User: The target is a DUF5629 domain-containing protein.

Target sequence: MNFMTTIPTTLLAALEATTMLEIDGLHAWDFSLGEELNVECMDGRERKVWRFTTAQIDAATFDESLQSWVINDGNADHRIICCLDAFTPSDEDDSAQD

Starting nanobody, numbered sequentially: QVQLVESGGGSVQAGGSLRLSCAASGSISSINAMAWFRQAPGKGREGVAVIGSSTFYADAVKGRFTISQDNAKNTLYLQMNSLKPEDTAMYYCAARVRTYYGSSRRYFRNTNYWGQGTQVTVSS

This is the structural model for those sequences.
Amino acid sequence: MNFMTTIPTTLLAALEATTMLEIDGLHAWDFSLGEELNVECMDGRERKVWRFTTAQIDAATFDESLQSWVINDGNADHRIICCLDAFTPSDEDDSAQD
Amino acid sequence: QVQLVESGGGSVQAGGSLRLSCAASGSISSINAMAWFRQAPGKGREGVAVIGSSTFYADAVKGRFTISQDNAKNTLYLQMNSLKPEDTAMYYCAARVRTYYGSSRRYFRNTNYWGQGTQVTVSS
Repeated sequence: MNFMTTIPTTLLAALEATTMLEIDGLHAWDFSLGEELNVECMDGRERKVWRFTTAQIDAATFDESLQSWVINDGNADHRIICCLDAFTPSDEDDSAQD
Repeated sequence: QVQLVESGGGSVQAGGSLRLSCAASGSISSINAMAWFRQAPGKGREGVAVIGSSTFYADAVKGRFTISQDNAKNTLYLQMNSLKPEDTAMYYCAARVRTYYGSSRRYFRNTNYWGQGTQVTVSS
């Protein structure tokens, strides 16, 4: 049985499909994708900003055990979850077929 | 431009229910996602629920709150059940307009619009 692969194969494709990001444990509504990925959120009263180049996005890898993308900003690894968990593809997943 | 007006807030005892509404007007066909945020006194504004290509809930509200839209997508709802004193906050409706650009139209920018807020107070 070939059920859908709703998870995009690249971080770039996932970002296009994503309404909300989780980055390093923080939910970020405000993000944009151009020559750089810019992500911004408020952690309480502290403004958090992440910037990643196109090359860094292309180098990101998907960690299947944690269902997250790992991307390096030149200094450290960061984890991004593209929040797609509300998607329900036509009841063809095992969880949707009860 | 997009205008948002919230309603449905009020005071309720713990365990009660409220339904918030957000009326959207203006350039609503360009809205990419809508959301409810909340802000308690002295705290930062936090996301509660988001609806767009996918739907998200903050952990604190999962199973108790439901975000929805009408068919015309000009009214956003938040059904709030099993309310707790910790849910006391000003609730804001938000809309996001995404503008695509670049030769392949894959680059994007998000512009956010906010309502004035509606107060929810849950007493024990």

Expert: All structures and binding outcomes here are computer predictions rather than measurements.

User: The first trial is A35M+R96L in the binder. A35 rests against target W29, while R96 contacts target T19 and W29 and hydrogen-bonds to their backbones. What does this do to affinity?

Expert: Nothing meaningful; predicted affinity holds steady, and the starting design remains the parent. The pose shifts, with M35 against target W29 and L96 against T19 and F87. New hydrogen bonds from binder R106 may offset those lost.

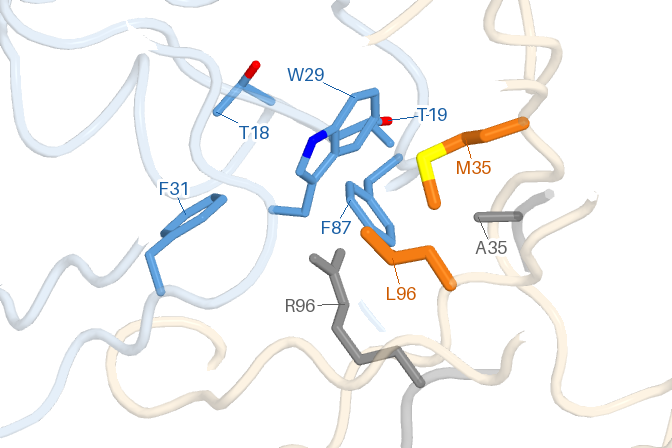
A35M+R96L near target T19, W29 and F87, with old side chains gray, new ones orange and target residues blue. Throughout, dashed lines are the polar contacts of just the one model drawn; some don't hold up in repeat predictions, and the text doesn't count them.

User: Next is F56Y+R96Q. F56, in CDR2, lies against target M20 and C83; R96 is in CDR3. True or false: this variant binds less tightly than the parent.

Expert: False; it is predicted to bind more tightly and becomes the parent. Y56 keeps both contacts, and Q96 keeps the backbone hydrogen bonds. Binder F37 and G47 now reach target M20 and H27, which may help, though neither substitution is isolated.

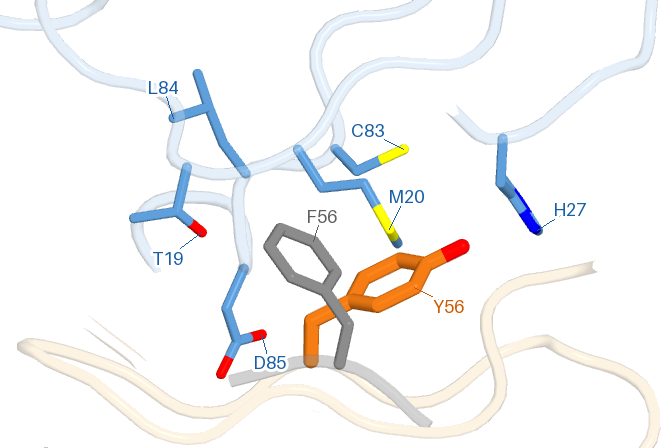
F56Y beside target M20, H27 and C83.

User: Consider Y56M+R98T+N110Y. Y56 touches target M20 and C83. In CDR3, R98 hydrogen-bonds to the backbone of target E16 and T18, and N110 to that of F31. Favourable or unfavourable?

Expert: Strongly unfavourable in the prediction, with no reliable pose, so the parent stays. Threonine is probably too short to replace arginine's bonds, but any of these substitutions could contribute.

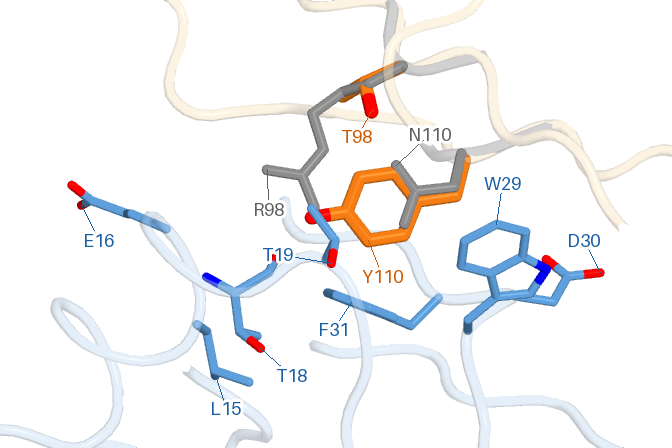
R98T and N110Y overlaid on the parent's pose, near target E16, T18 and F31.

User: In G52R+R106K, G52 has no consistent contact, while R106 touches target L12 and E16 and bonds to the G34 backbone. How is binding strength affected?

Expert: Predicted strength is essentially unaffected, and the parent is kept. R52 bonds to the target's A17 backbone and touches T19. K106 trades the arginine's contacts for a salt bridge with target E16. Gains and losses may cancel.

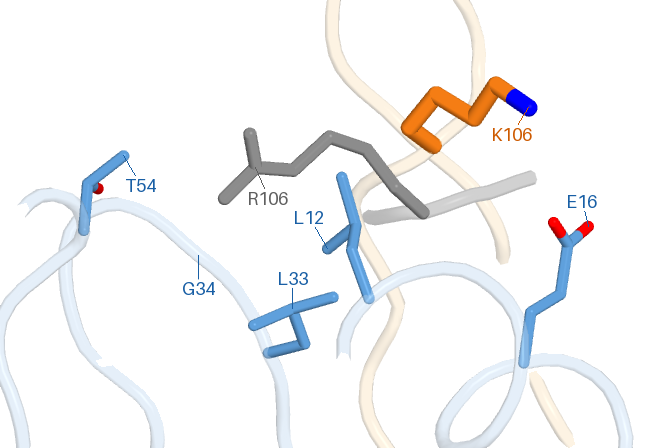
R106K among target L12, E16 and G34.

User: In CDR1, A33 touches target T19 and A35 touches W29. What does A33S+A35V do to affinity?

Expert: It lowers predicted affinity and is dropped. S33 adds a hydrogen bond to target W29, and V35 still touches that ring, but binder N112 loses its bond there and binder F37 and G47 lose contacts. The substitutions may disturb how the tryptophan is seated.

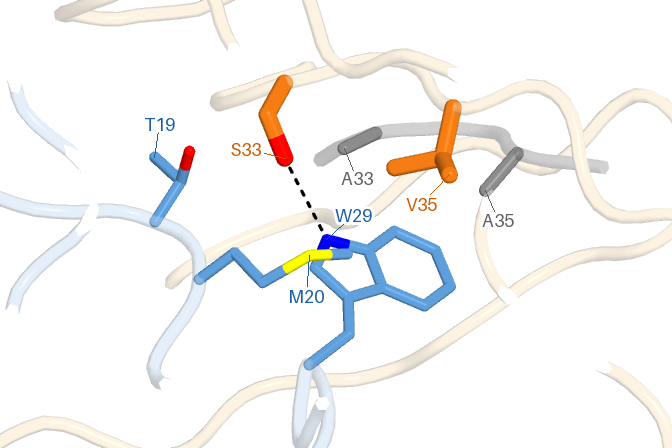
A33S+A35V around target T19 and W29.

User: A35L+R98L again changes the alanine by target W29 and the arginine bonded to the target's E16 and T18 backbone. True or false: it binds less tightly.

Expert: True; predicted binding is far weaker, with no dependable placement, and the parent stands. Leucine's side chain cannot donate hydrogen bonds, a plausible cost at 98, although A35L may share the blame.

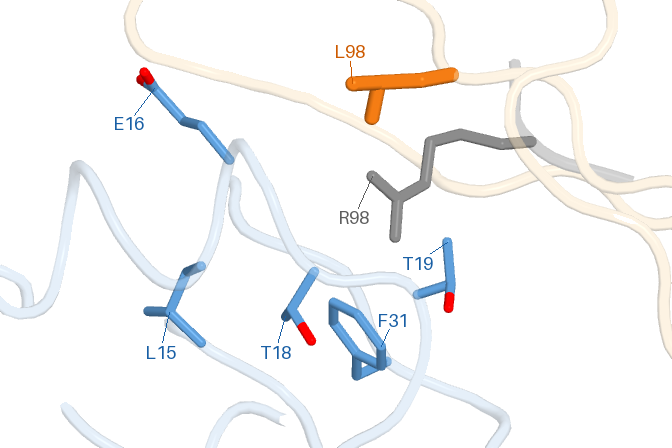
R98L near target E16 and T18.

User: Now Q96K+N110F. Q96 bonds to the backbone of target T19 and W29, and N110 to that of F31. Is the pair favourable or unfavourable?

Expert: Favourable by prediction, making this the new parent. K96 preserves the backbone bonds, while F110 exchanges hydrogen bonding for contact with target T19 and F31. The pose shifts, and binder S53 bonds to target D85. Burying an aromatic ring plausibly helps, though the substitutions act together.

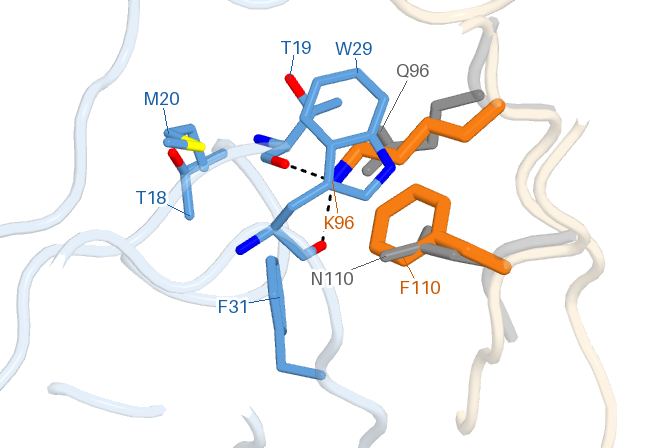
Q96K+N110F near target T19, W29 and F31, with the old binder overlaid on the new pose.

User: What is the impact of A35S+Y101K? A35 meets target W29, and Y101, in CDR3, only grazes target L33 and G34.

Expert: Computed binding strength decreases sharply, so neither is kept. Neither new residue holds a stable contact, and binder R106 and Y107 lose target E16 and L33, respectively. Serine may suit the tryptophan's face poorly, or Y101 may support its loop.

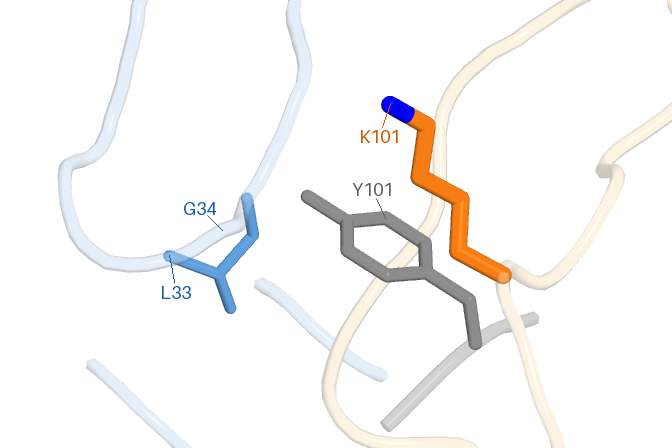
Y101K near target L33 and G34.

User: Take T55P+Y56F+F108Y. T55 has no lasting contact, and Y56 now touches and bonds to target H27. F108, in CDR3, lies among target L15, E16, F31 and L33, pairing backbones with L33. What happens to affinity?

Expert: Predicted affinity rises, and all three carry forward. Y108 keeps most of those contacts and adds a hydrogen bond to the target's L15 backbone. F56 touches target M20 and H27, while P55 stays uninvolved. The added hydroxyl is a plausible contributor, but it is not tested alone.

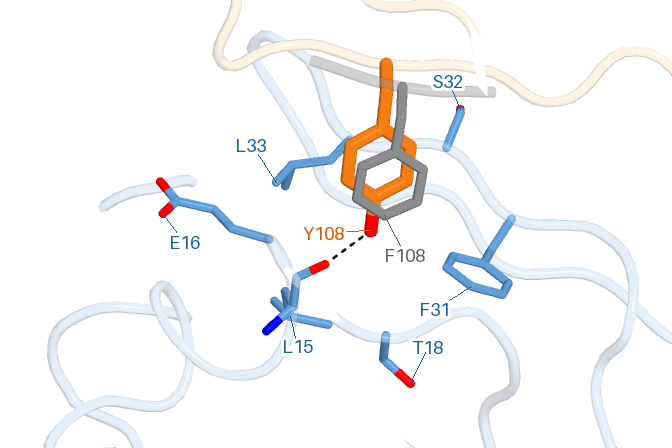
F108Y among target L15, F31 and L33.

User: Then comes K96L+Y107R+Y108F. K96 bonds to target T19 and W29, Y107 rests on target L33 and G34, and Y108 bonds to L15 and L33. True or false: binding weakens.

Expert: True; it is predicted to weaken greatly, leaving no trustworthy pose, and the parent is retained. Side-chain hydrogen bonding disappears at 96 and 108. Yet L96 and F108 were both tolerated earlier, so Y107R or the combination may be responsible.

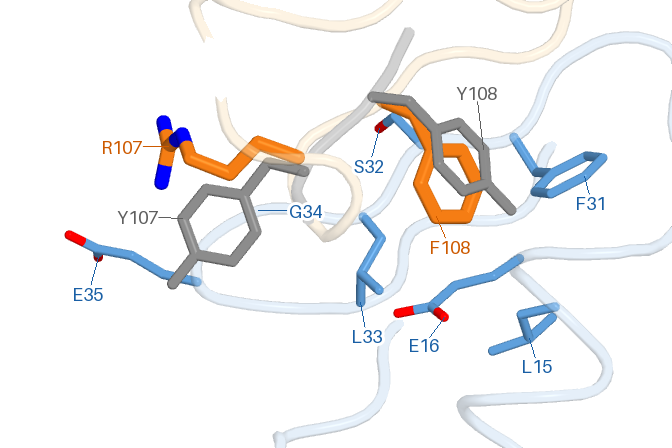
Y107R and Y108F near target L15, L33 and G34.

User: K96G+Y108L replaces the lysine against target W29 and the tyrosine among target L15, F31 and L33. Favourable or unfavourable?

Expert: Very unfavourable, as modelled, and it is discarded. No convincing complex emerges. Glycine removes the side chain at 96 and leucine lacks both ring and hydroxyl, probably loosening separate CDR3 anchors at once.

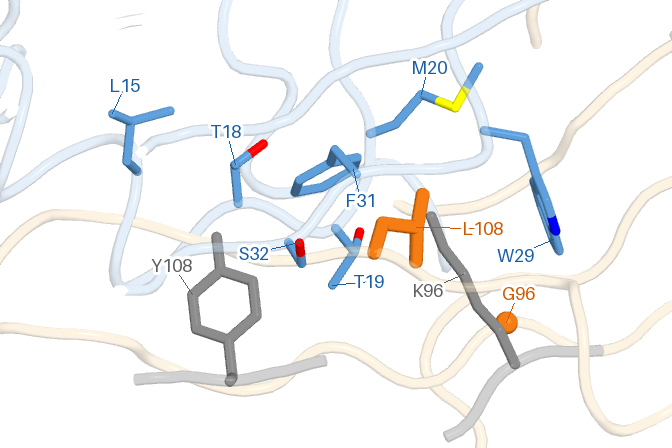
K96G+Y108L overlaid on the parent's pose, near target L15, T19, W29 and F31.

User: Neither S54 nor P55, in CDR2, consistently touches the target. How does S54R+P55R affect binding strength?

Expert: Predicted strength increases, and this becomes the parent. In a shifted pose, R54 lies against target C83 and R55 just brushes E92. Binder S53 bonds to the target's C83 backbone, and binder F56 gains E22. Positive charge may suit this acidic target, although neither arginine shows a salt bridge.

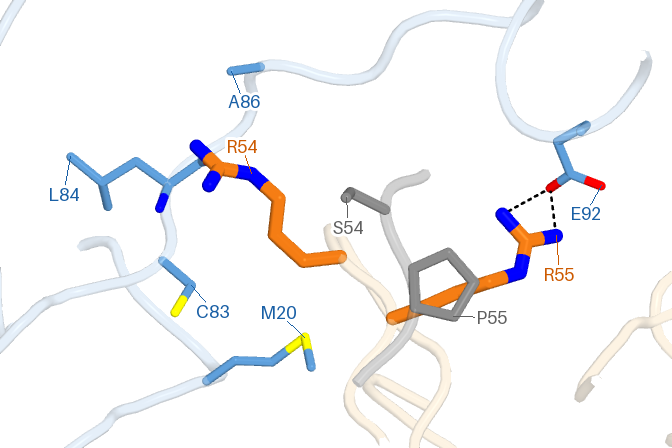
S54R+P55R near target C83 and E92, with the old binder overlaid on the new pose.

User: What does G52V+F56I+R109K do to affinity? G52 skims target M20, F56 contacts target M20, E22, H27 and C83, and R109 lightly touches target F31 and S32.

Expert: It lowers predicted affinity, so the parent holds. V52 reaches target C83 and K109 remains marginal, but I56 keeps only M20 and H27. The pose shifts, and binder S53 loses its C83 bond. Isoleucine may cover this patch less well than a ring.

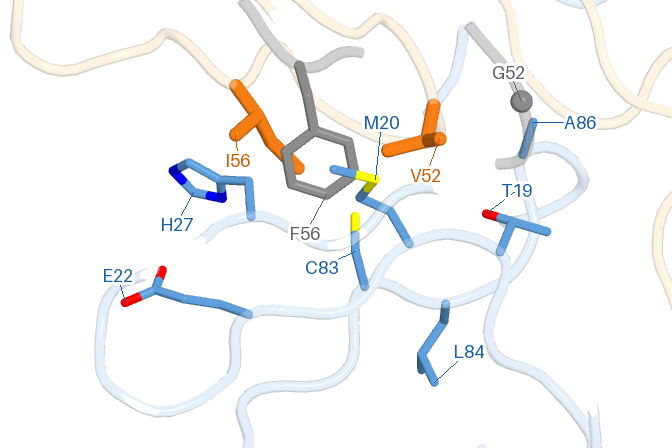
G52V and F56I near target M20, E22, H27 and C83.

User: Next is Y101Q+Y107R+Y108M. Y101 now bonds to the target's L33 backbone, Y107 touches target G34 and bonds to E35, and Y108 sits among L15, F31 and L33. True or false: it binds less tightly.

Expert: True, by a wide predicted margin, and it is set aside. The pose moves, Q101 disengages, and R107 makes only glancing contact despite nearby target E35. M108 retains target F31 and the L33 backbone pairing but loses L15. Aromatic shape seems more useful here than charge or flexibility.

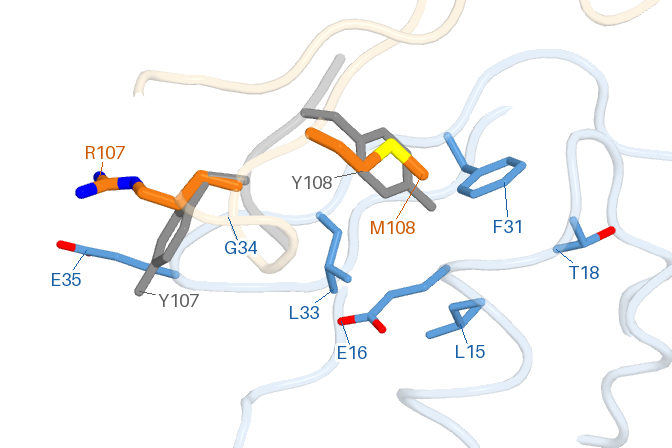
Y107R and Y108M near target L15, F31, L33 and E35.

User: A95, in CDR3, only brushes target W29, and F110 lies against target T19 and F31. Is A95T+F110Y favourable or unfavourable?

Expert: Markedly unfavourable in the prediction; the parent continues. T95 remains peripheral. Y110 bonds to the target's T18 backbone but loses T19, and the pose shifts, costing contacts from binder S53, F56 and R98. The hydroxyl may displace the ring, though T95 could also disturb the loop.

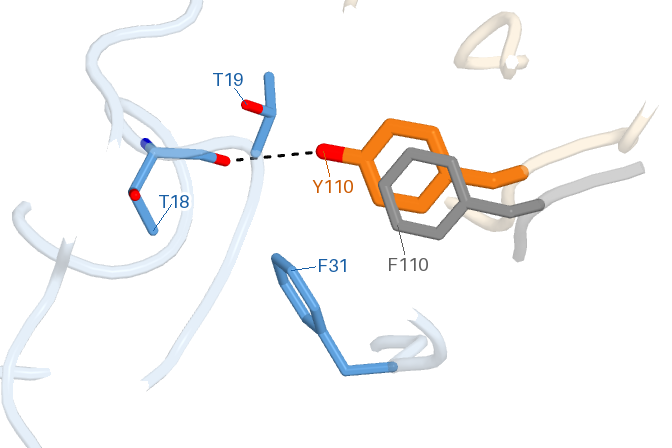
F110Y beside target T18, T19 and F31.

User: What is the impact of F56Y+R106T? F56 spans target M20, E22, H27 and C83. R106 touches target L12, E16 and L33 and bonds to G34 and T54.

Expert: Predicted binding strength falls steeply, and the pair is rejected. The pose shifts, Y56 keeps only target M20, T106 loses steady contact, and binder Y101 and Y107 lose hydrogen bonds. Since earlier parents carried Y56, shortening residue 106 is the likelier cause.

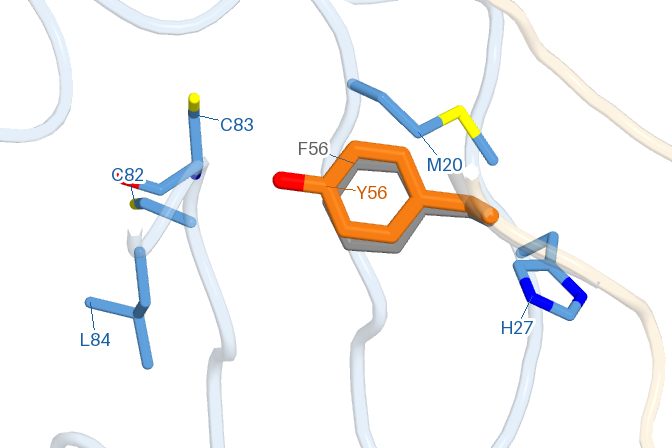
F56Y near target M20, H27 and C83, with the old binder overlaid on the new pose.

User: Y101 bonds to the target's L33 backbone, and F110 covers target T19 and F31. What does Y101L+F110A do to affinity?

Expert: It greatly lowers predicted affinity, leaving the parent in place. L101 makes no persistent contact, A110 scarcely reaches target F31, and the binder repositions. Losing both rings probably leaves CDR3 poorly supported.

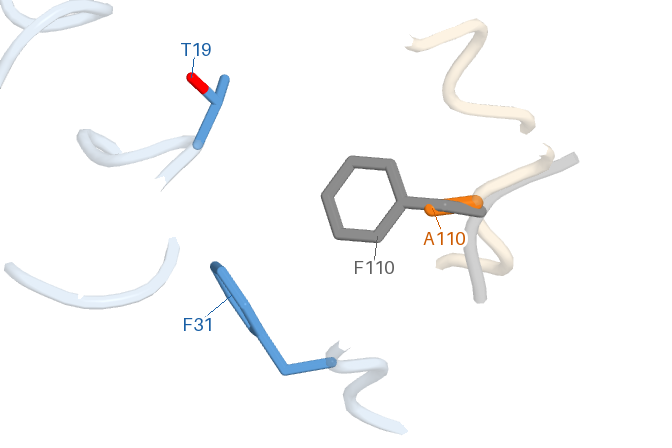
F110A near target T19 and F31.

User: K96M+F110N changes the lysine bonded to target T19 and W29 and the ring against T19 and F31. True or false: it binds less tightly.

Expert: True; predicted binding is much weaker, and the parent stays. The pose shifts. M96 touches target T19 and W29 without hydrogen bonds, while N110 bonds to the F31 backbone but misses T19. This reverses the direction of the helpful Q96K+N110F pair at 110 and removes a donor at 96, so both changes may matter.

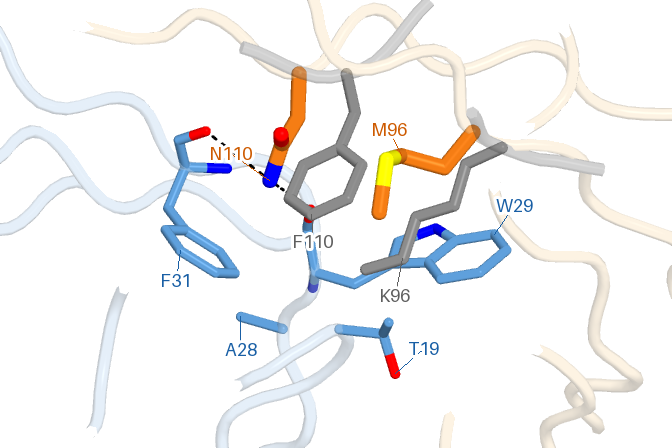
K96M+F110N near target T19, W29 and F31.

User: Which design is best overall, and what does this target want from a binder?

Expert: The best is the parent made by S54R+P55R, predicted to bind far better than the start, with a confidently modelled interface. Its net substitutions are S54R+T55R+R96K+F108Y+N110F.

Final sequence: QVQLVESGGGSVQAGGSLRLSCAASGSISSINAMAWFRQAPGKGREGVAVIGSRRFYADAVKGRFTISQDNAKNTLYLQMNSLKPEDTAMYYCAAKVRTYYGSSRRYYRFTNYWGQGTQVTVSS

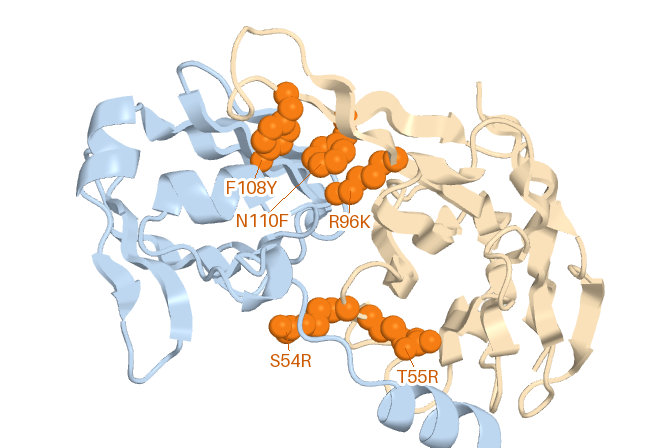
The final complex, with the target pale blue, the binder pale orange and side chains that differ from the start as orange spheres.

The predictions favor surrounding target W29 with binder A33, A35, F37, V50 and N112, plus a long hydrogen-bond donor such as lysine at 96. Binder R98 bonds to the target backbone from E16 to T18, and R106 reaches across target L12, E16, G34 and T54.

They also favor aromatic binder residues: Y108 among target L15, F31 and L33, F110 against T19 and F31, Y101 and Y107 along L33 to E35, and F56 over M20 and H27. Arginines at binder 54 and 55 help as a pair.

In the binder, they argue against shortening R98, putting threonine at 106, stripping out the CDR3 rings or placing tyrosine at 110. Nonpolar residues at 96 and replacements for A35 are neutral at best. Because every trial combines substitutions, these preferences for individual positions remain inferences.